Predicted effects of mutations in a minibinder against dephospho-CoA kinase

Target, dephospho-CoA kinase from Actinomycetaceae: MGLTGGIGAGKSAVTNVWREMGATIADGDVIAREIAGPGTEGLAHIIQRFGSEVAPDGVLNRASLASIVFHDEKALADLNEITHPLIRACALEILEAAPRDGLAVYDAAVLIEANMTHMVDAVAVVVADEQDRVARLTGMRGMDEQDARRRIANQMSDAQRREHASIIIENEGSLADLDFVARELYQMLTAGREA

Starting minibinder, 83 residues: MEFRILSRSDSEDWERAADFWEGQLESKAARFLKAKDDEEWDEVRDEILSEVVEEFEEIFPDDEDMEEFKEDLRQRVYAILAI

Here is the predicted structure of the unmutated complex.
């Protein structure tokens, strides 16, 4: 199962609860950076497709890669065809260690935006009202309100995220309510595995 | 300074957009890679996205397909930035 959500929606609160309950969680952002690191097979495949100029010192140069990918829609598809199978393989290795009666979670903030939903069997989305998201960003992270609203507006909307969701986790503003919902959902998702 | 209205269906317009951001993407990625924990990673990523989207909106001020264009842009940026 994949877990995602917009800025200030409360995804980390859900993953914290699930981790406490014994979920196995693969960190999609960490995995993505590791598969293209120096000396990796991922970087070797990128160099083979795009040329050695995208990694002149054996370290990916994102500006050089961008100048190719922004020119050519096929180049973007080719990059994804290199990186997505490697990310999926690394994630599956981690998640296969999950207990049979436990929850296995691929946690990625940009699961939908990076076009990776095909890598998971279900998509869970944490959503929250815009006012609550702004309040969390301004109160908990010290962000300016105008800045918080700007970042929300520039992300994919929760309406768009719902279109990709198999499971919707409504964060109605109370941390205790979200904790309860996350615990109930964990038990629901794991209960059928013992039969 | 050159200004013109770009279209996502024009590969020359995408090349101009890439040239415009080319030097900035490495600097933005450096900020992302320096993040110390998952919360800072999310904040830096969202800040970079906002910067990129707003900078492109100066080039595409009145595009009715702006949301679809933003979606293409997010995919391209995330594919590069995340790795």
């Amino acid at each position: 199962m994949g877990l995602t959500g917009g800025i200030g929606a409360g995804k980390s609160a859900v993953t914290n609860v699930w981790r406490e309950m014994g979920a196995t969680i693969a960190d999609g952002d960490v995995i993505a950076r590791e598969i293209a690191g120096p000396g990796t097979e991922g970087l070797a495949h990128i160099i083979q497709r795009f040329g050695s100029e995208v990694a002149p010192d054996g370290v990916l140069n994102r500006a050089s890669l961008a100048s190719i990918v922004f020119h050519d829609e096929k180049a973007l598809a080719d990059l994804n065809e290199i990186t997505h199978p490697l990310i999926r393989a690394c994630a599956l290795e981690i998640l296969e260690a999950a207990p049979r009666d436990g929850l296995a979670v691929y946690d990625a903030a940009v699961l939908i935006e990076a076009n990776m939903t095909h890598m998971v069997d279900a998509v869970a989305v944490v959503v929250a009202d815009e006012q609550d998201r702004v309040a969390r960003l301004t109160g908990m992270r010290g962000m300016d309100e105008q800045d918080a609203r700007r970042r929300i507006a520039n992300q994919m909307s929760d309406a768009q995220r719902r279109e990709h969701a198999s499971i919707i986790i409504e964060n109605e503003g109370s941390l205790a309510d979200l904790d309860f919902v996350a615990r109930e959902l964990y038990q629901m998702l794991t209960a059928g595995r013992e039969a | 300074m050159e200004f013109r209205i770009l279209s996502r269906s024009d590969s020359e317009d995408w090349e101009r957009a890439a040239d415009f951001w080319e030097g900035q993407l490495e600097s933005k990625a450096a900020r992302f890679l320096k993040a110390k924990d998952d919360e800072e990673w999310d904040e830096v990523r969202d800040e970079i996205l906002s910067e990129v989207v707003e900078e492109f909106e100066e080039i595409f001020p009145d595009d009715e397909d702006m949301e679809e264009f933003k979606e293409d842009l997010r995919q391209r940026v995330y594919a590069i930035l995340a790795i």

The site has a largely nonpolar side and a charged side. On the first, binder helices 1 and 3 and the C-terminal residue meet target Ala32, Leu60, Arg62, Ala66, Val69, Phe70 and Thr83. On the second, the acidic helix 2 of the binder runs past target Asp29, Arg141, Arg150, Arg151 and Asn154. All structures and binding outcomes here are computed, and none is measured.

Round 1 introduces p.Ile83Leu at the binder's C-terminus, where isoleucine rests against target Ala32, Leu60 and Thr83 and hydrogen-bonds through its backbone to Arg62. If tested, the variant should come out about level with the starting sequence, which remains the working design. Leucine keeps the backbone bond and trades target Ala32 for Ala36 and Leu79, suggesting that this pocket accepts either aliphatic shape.

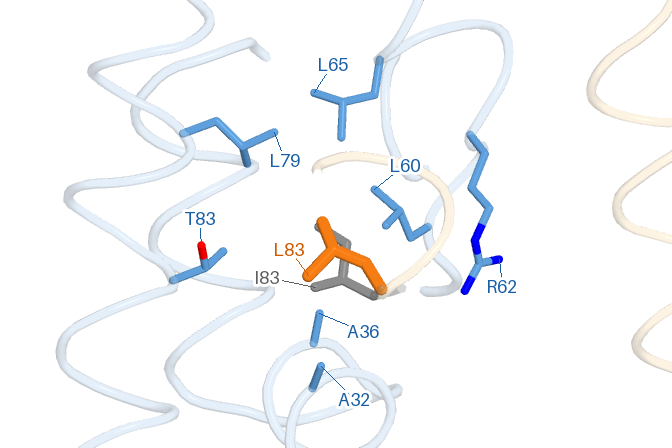
The p.Ile83Leu mutation, with the old side chain in gray, the new one in orange, and target residues including Ala32, Ala36, Leu60 and Thr83 in blue. These views use one predicted model apiece and draw its polar contacts as dashes; the text goes by what most predictions agree on, which may be fewer bonds.

Round 2 makes p.Glu54Ile in helix 2, replacing a glutamate that forms a salt bridge with target Arg150 and a hydrogen bond with Asn154. The mutation is predicted to leave the binder about as able to bind, and it is not kept. Isoleucine still touches target Arg150 but makes neither polar interaction. Those may be worth little, or new contacts elsewhere may offset their loss.

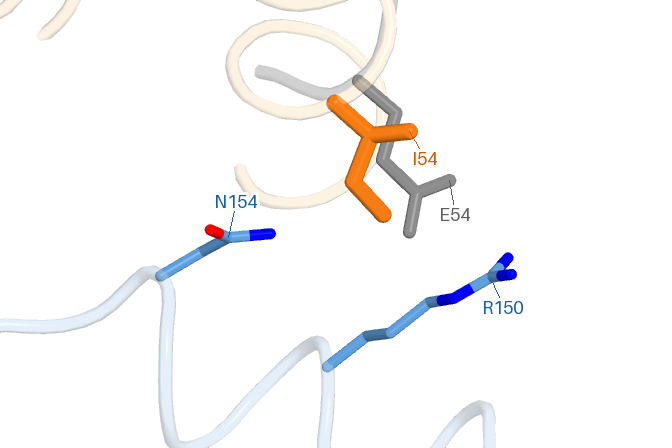
The p.Glu54Ile mutation beside target Arg150 and Asn154.

In round 3, p.Ser50Ala removes the hydroxyl from a helix 2 serine lying against target Asn154. With alanine in the sequence, affinity is expected to be essentially unchanged, and the working design stands. Alanine only grazes target Arg151 and Asn154, so the serine contact probably adds little at this stage.

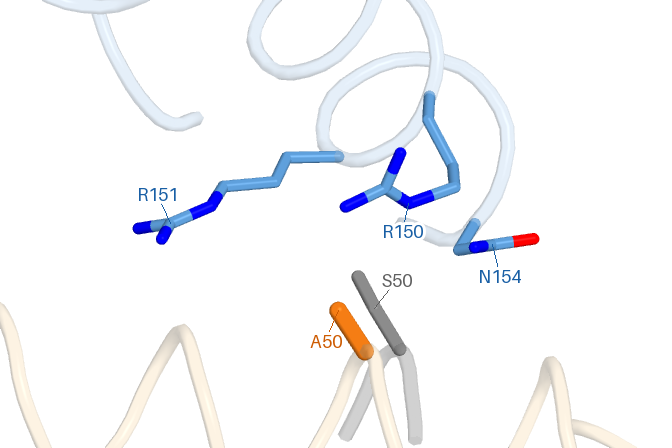
The p.Ser50Ala mutation near target Arg150, Arg151 and Asn154.

Round 4 tries p.Glu47Tyr in helix 2, where glutamate lies along target Arg151 and forms a salt bridge with it. In a test, this variant would be expected to fall behind the working design. It has no reliably modelled placement on the target. A plausible cause is that a bulky, neutral ring cannot replace the charge pairing.

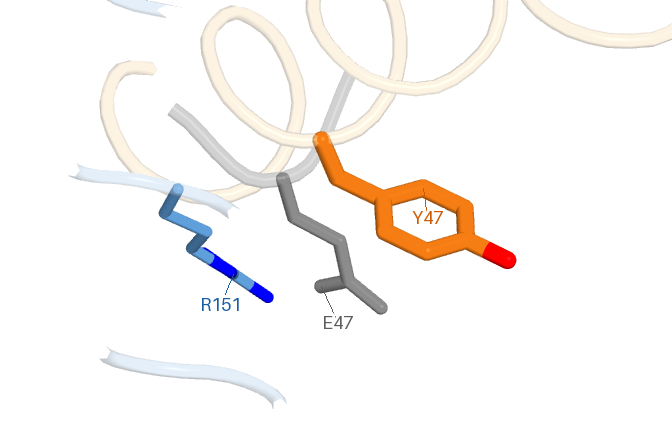
The p.Glu47Tyr mutation with target Arg151.

Round 5 combines p.Glu15Ala/p.Ile80Asp. Binder Glu15 in helix 1 has no steady partner, whereas Ile80 in helix 3 sits among target Arg62, Ala66, Val69 and Phe70. The pair is predicted to leave the binder less able to bind, and its bound arrangement is uncertain. Burying a carboxylate in a nonpolar patch is the likelier cause, although the mutations are not tried separately.

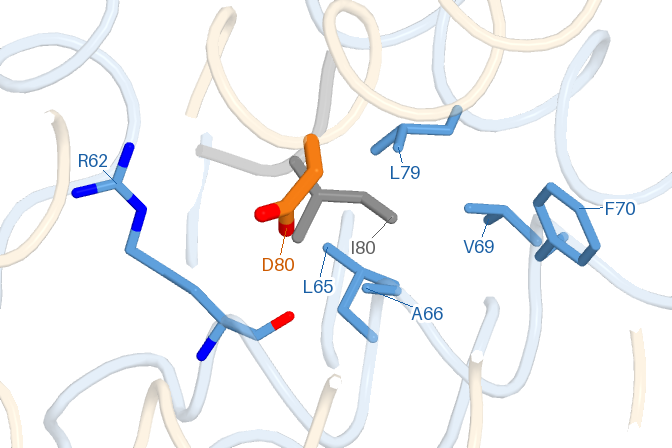
The p.Ile80Asp mutation among target Arg62, Ala66, Val69 and Phe70.

Round 6 applies p.Glu67Lys/p.Arg74Tyr/p.Ile83Lys. In binder helix 3, Glu67 brushes target Gln160 and Arg74 hydrogen-bonds to the backbone of target Asn154, while binder Ile83 occupies its pocket. Once these mutations are present, predicted affinity is lower, and no dependable complex emerges. Losing the hydrogen bond or placing a charge in the pocket could each be responsible.

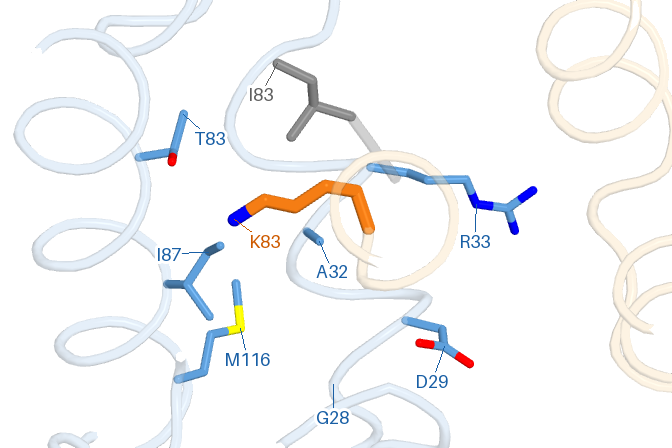
The p.Ile83Lys mutation, overlaid on the earlier design's pose, near target Asp29, Ala32, Arg33 and Thr83.

Round 7 brings p.Arg45Val/p.Val53Ile/p.Ile80Tyr. In binder helix 2, Arg45 just reaches target Asp29, Ala109 and Val110, and Val53 touches target Asn154. Binder Ile80 covers the patch around target Val69. If tested, the combination should trail the working design. Its position on the target is unresolved. Tyrosine may be too large for position 80, but the other mutations could contribute.

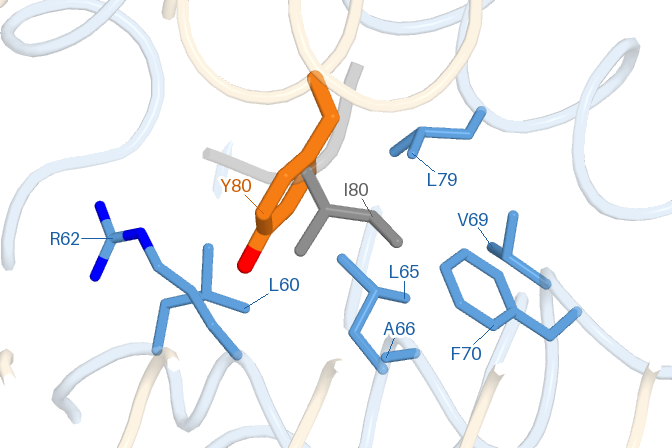
The p.Ile80Tyr mutation, overlaid on the earlier design's pose, among target Leu65, Ala66, Val69 and Phe70.

Round 8 introduces p.Phe32Gly/p.Glu47Met/p.Glu54Gln. Binder Phe32 in helix 1 makes no lasting target contact, while the two glutamates pair with target Arg151 and Arg150, respectively. The variant is computed to be less able to bind, and its contacts cannot be assigned with confidence. Removing the charge at position 47 may again matter, and glycine could also destabilize helix 1.

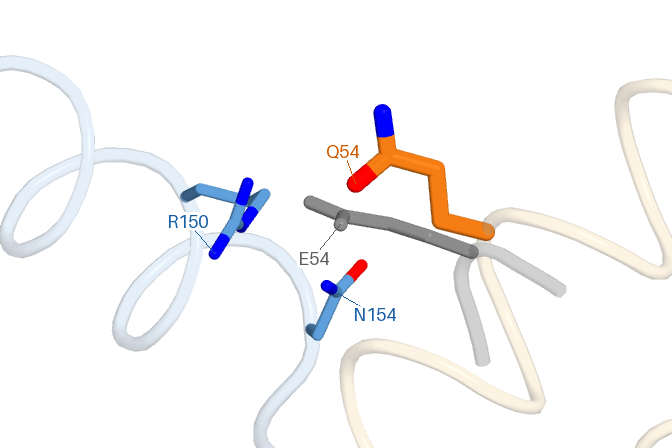
The p.Glu54Gln mutation beside target Arg150 and Asn154.

Round 9 makes p.Ile80Arg alone, at the binder position facing target Arg62, Ala66, Val69 and Phe70. With arginine in place, affinity is expected to drop, and the binder finds no convincing pose. This isolates position 80, where a long cationic side chain probably suits neither the nonpolar surface nor nearby target Arg62. A need for a compact hydrophobic residue would also fit the aspartate and tyrosine variants.

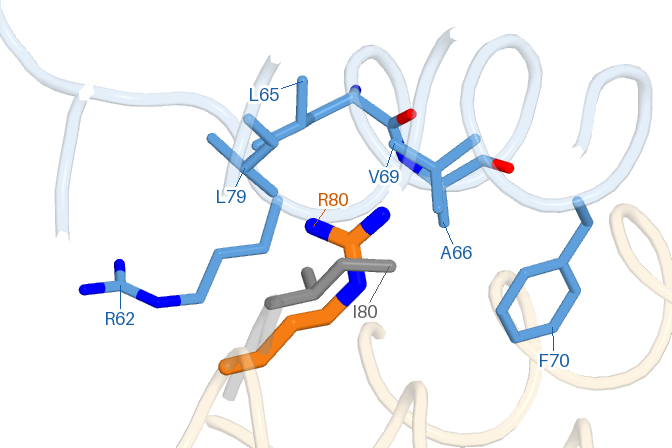
The p.Ile80Arg mutation, overlaid on the earlier design's pose, with target Arg62, Ala66, Val69 and Phe70.

Round 10 makes p.Trp41Arg in helix 2, where tryptophan leans on target Arg33. If tested, this variant should come out far ahead, and it becomes the working design. Binder Arg41 forms salt bridges with target Asp27 and Asp29, which appear to outweigh its closeness to the like charge of target Arg33. Binder Leu6 and Trp14 also gain contact with target His71, so some of the benefit may arise elsewhere in the interface.

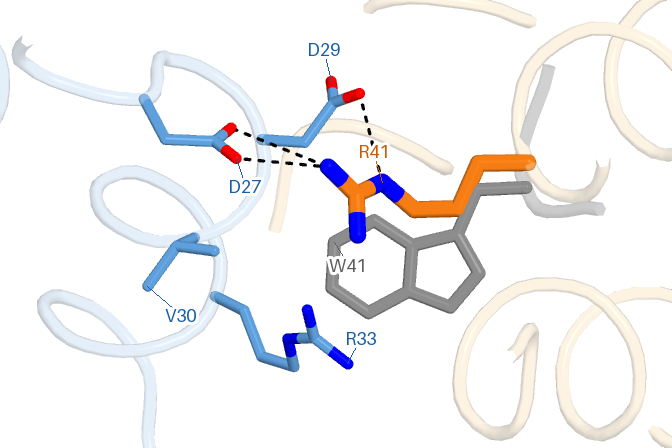
The p.Trp41Arg mutation with target Asp27, Asp29, Val30 and Arg33.

Round 11 pairs p.Met1His/p.Val53Ile. The binder's N-terminal methionine has no steady contact, and its Val53 lies against target Asn154. The pair is predicted to leave the binder better able to bind and is carried forward. Isoleucine stays on target Asn154, histidine skims target Glu73, and binder Arg76 gains packing against target Val69. These small shifts do not clearly explain the gain.

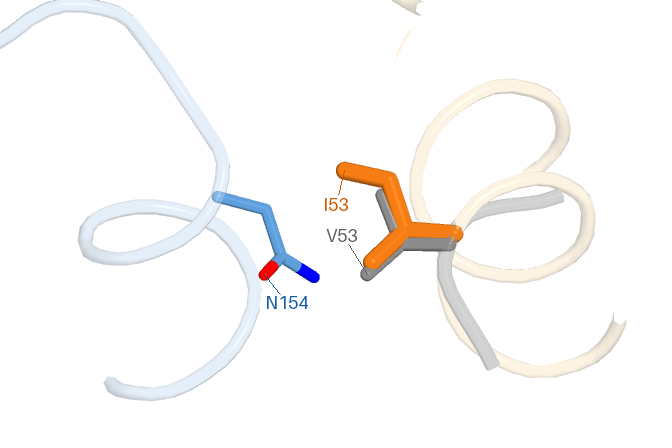
The p.Val53Ile mutation beside target Asn154.

Round 12 applies p.Arg41Ile/p.Glu57Arg/p.Gln75Phe. Binder Arg41 bridges target Asp27 and Asp29, Glu57 in helix 2 has no regular partner, and Gln75 in helix 3 lightly touches target Leu76, Glu113 and Asn115. Once these are in the sequence, modelled affinity is far lower. Binder Phe75 settles against target Leu76, Ala114 and Asn115, binder Arg57 grazes target Asn154, and binder Ile41 touches target Asp29 without any charge pairing. The lost salt bridges are the likeliest cause, though that change is not isolated.

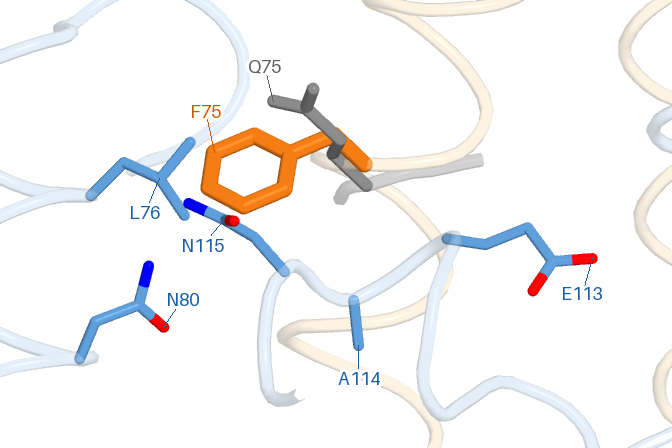
The p.Gln75Phe mutation among target Leu76, Glu113, Ala114 and Asn115.

Round 13 brings p.Asp38Ser/p.Arg76Ala/p.Ile83Leu. Binder Asp38 in helix 2 sits near the like charges of target Asp27 and Asp107. Binder Arg76 in helix 3 hydrogen-bonds to the backbone of target Val69 and contacts Val69, Phe70 and Leu76, while binder Ile83 fills its pocket. In a test, this variant should finish ahead of the working design, which it replaces. Serine and alanine make only light contact, and leucine keeps the pocket and the backbone bond to target Arg62. Relief of repulsion at position 38 is a plausible reason, since p.Ile83Leu alone is about neutral in round 1, but no single mutation can be credited.

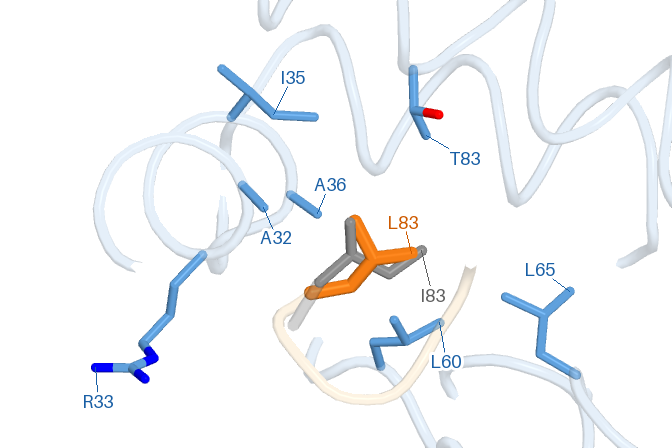
The p.Ile83Leu mutation among target Ala32, Ala36, Leu60 and Thr83.

Round 14 introduces p.Glu26Asp/p.Asp46Ser/p.Phe69Met, one in each helix. Binder Glu26 forms a salt bridge with target Arg62 and hydrogen-bonds to the backbone of target Arg62 and Ala63. Binder Asp46 pairs with target Arg151, touches Ile7 and hydrogen-bonds to Gln155, and binder Phe69 rests on target His71. The variant is predicted to be better able to bind and becomes the working design. Binder Asp26 now touches target Ala63, Ser46 hydrogen-bonds to target Arg151, and Met69 has no steady contact. The local losses do not explain the gain. Helix 1 may sit better, as binder Ala18, Trp21 and Glu22 gain interactions with target Phe70, Ala66 and Ser67, respectively.

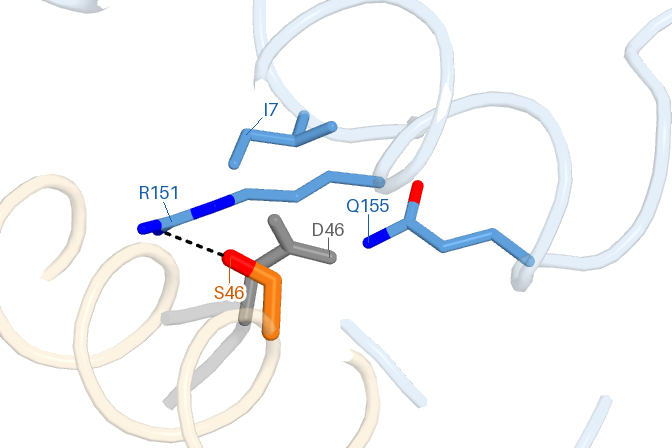
The p.Asp46Ser mutation with target Ile7, Arg151 and Gln155.

Round 15 combines p.Phe3Leu/p.Ala29Leu/p.Glu43Asp. Binder Phe3 in the N-terminal loop brushes target His71, Ala29 in helix 1 just reaches target Arg62, and Glu43 in helix 2 forms a salt bridge with target Arg141. With these mutations, affinity is expected to be far lower. Aspartate keeps the salt bridge, binder Leu3 grazes target Glu73 and Lys74, and binder Leu29 presses on target Arg62 and Ala63. The helix 1 interactions gained in round 14 disappear, so the larger residue at position 29 may displace that helix, although the other mutations cannot be excluded.

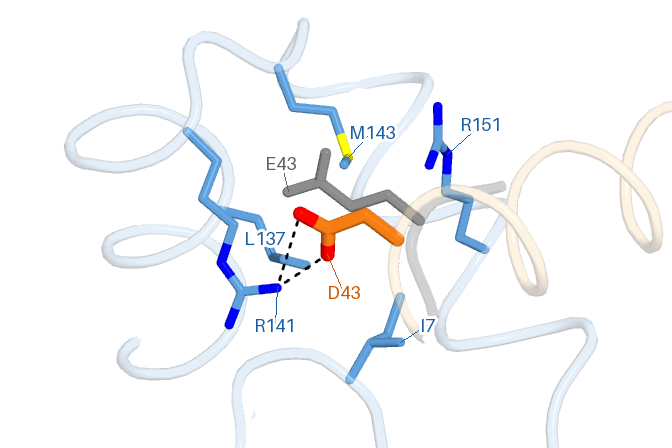
The p.Glu43Asp mutation near target Arg141, Met143 and Arg151.

Round 16 makes p.Ala18Tyr in helix 1, where alanine lies against target Phe70. If tested, the variant should come out behind the working design. Tyrosine contacts target Ser67 instead, while binder Trp21 loses its hydrogen bond to target Ala66, and binder Glu22 and Leu25 lose packing against target Ser67 and Ala66. The ring probably prevents helix 1 from lying as closely as before.

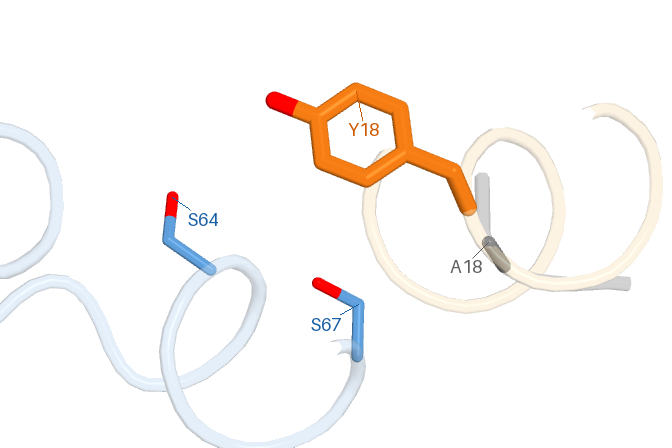
The p.Ala18Tyr mutation, with the old binder overlaid on the new pose, beside target Ser64 and Ser67.

The best design overall is that of round 14, predicted to bind far better than the starting sequence: HEFRILSRSDSEDWERAADFWEGQLDSKAARFLKAKDSEERDEVRSEILSEVIEEFEEIFPDDEDMEEMKEDLRQAVYAILAL

It carries p.Met1His/p.Glu26Asp/p.Asp38Ser/p.Trp41Arg/p.Asp46Ser/p.Val53Ile/p.Phe69Met/p.Arg76Ala/p.Ile83Leu.

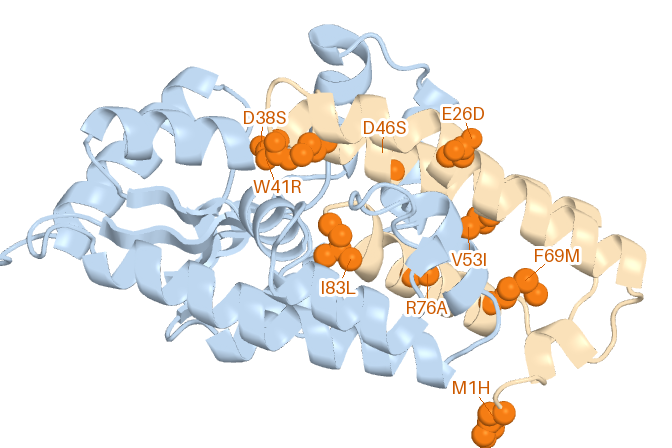
The whole final complex, with the target in pale blue, the binder in pale orange, and side chains that differ from the start as orange spheres.

The predictions favor a binder that matches the target's charges locally along helix 2. The clearest case is arginine at binder position 41, facing target Asp27 and Asp29. Glutamates at binder positions 39, 43 and 47 meet target Arg141 and Arg151, with direct support for keeping Glu47, whereas the charge at position 54 appears dispensable. Serines at positions 38 and 46 are favored, but only on the evidence of combined mutations.

On the nonpolar side, the predictions favor isoleucine at binder position 80, leucine or isoleucine at 83, and a close-fitting helix 1 whose Trp14, Ala18, Trp21 and Leu25 cover the target from Ala63 to His71. They argue against charge at position 80, bulk at 18 and hydrophobic replacements for Arg41, and more tentatively against an aromatic ring at 80, charge at 83 and bulk at 29.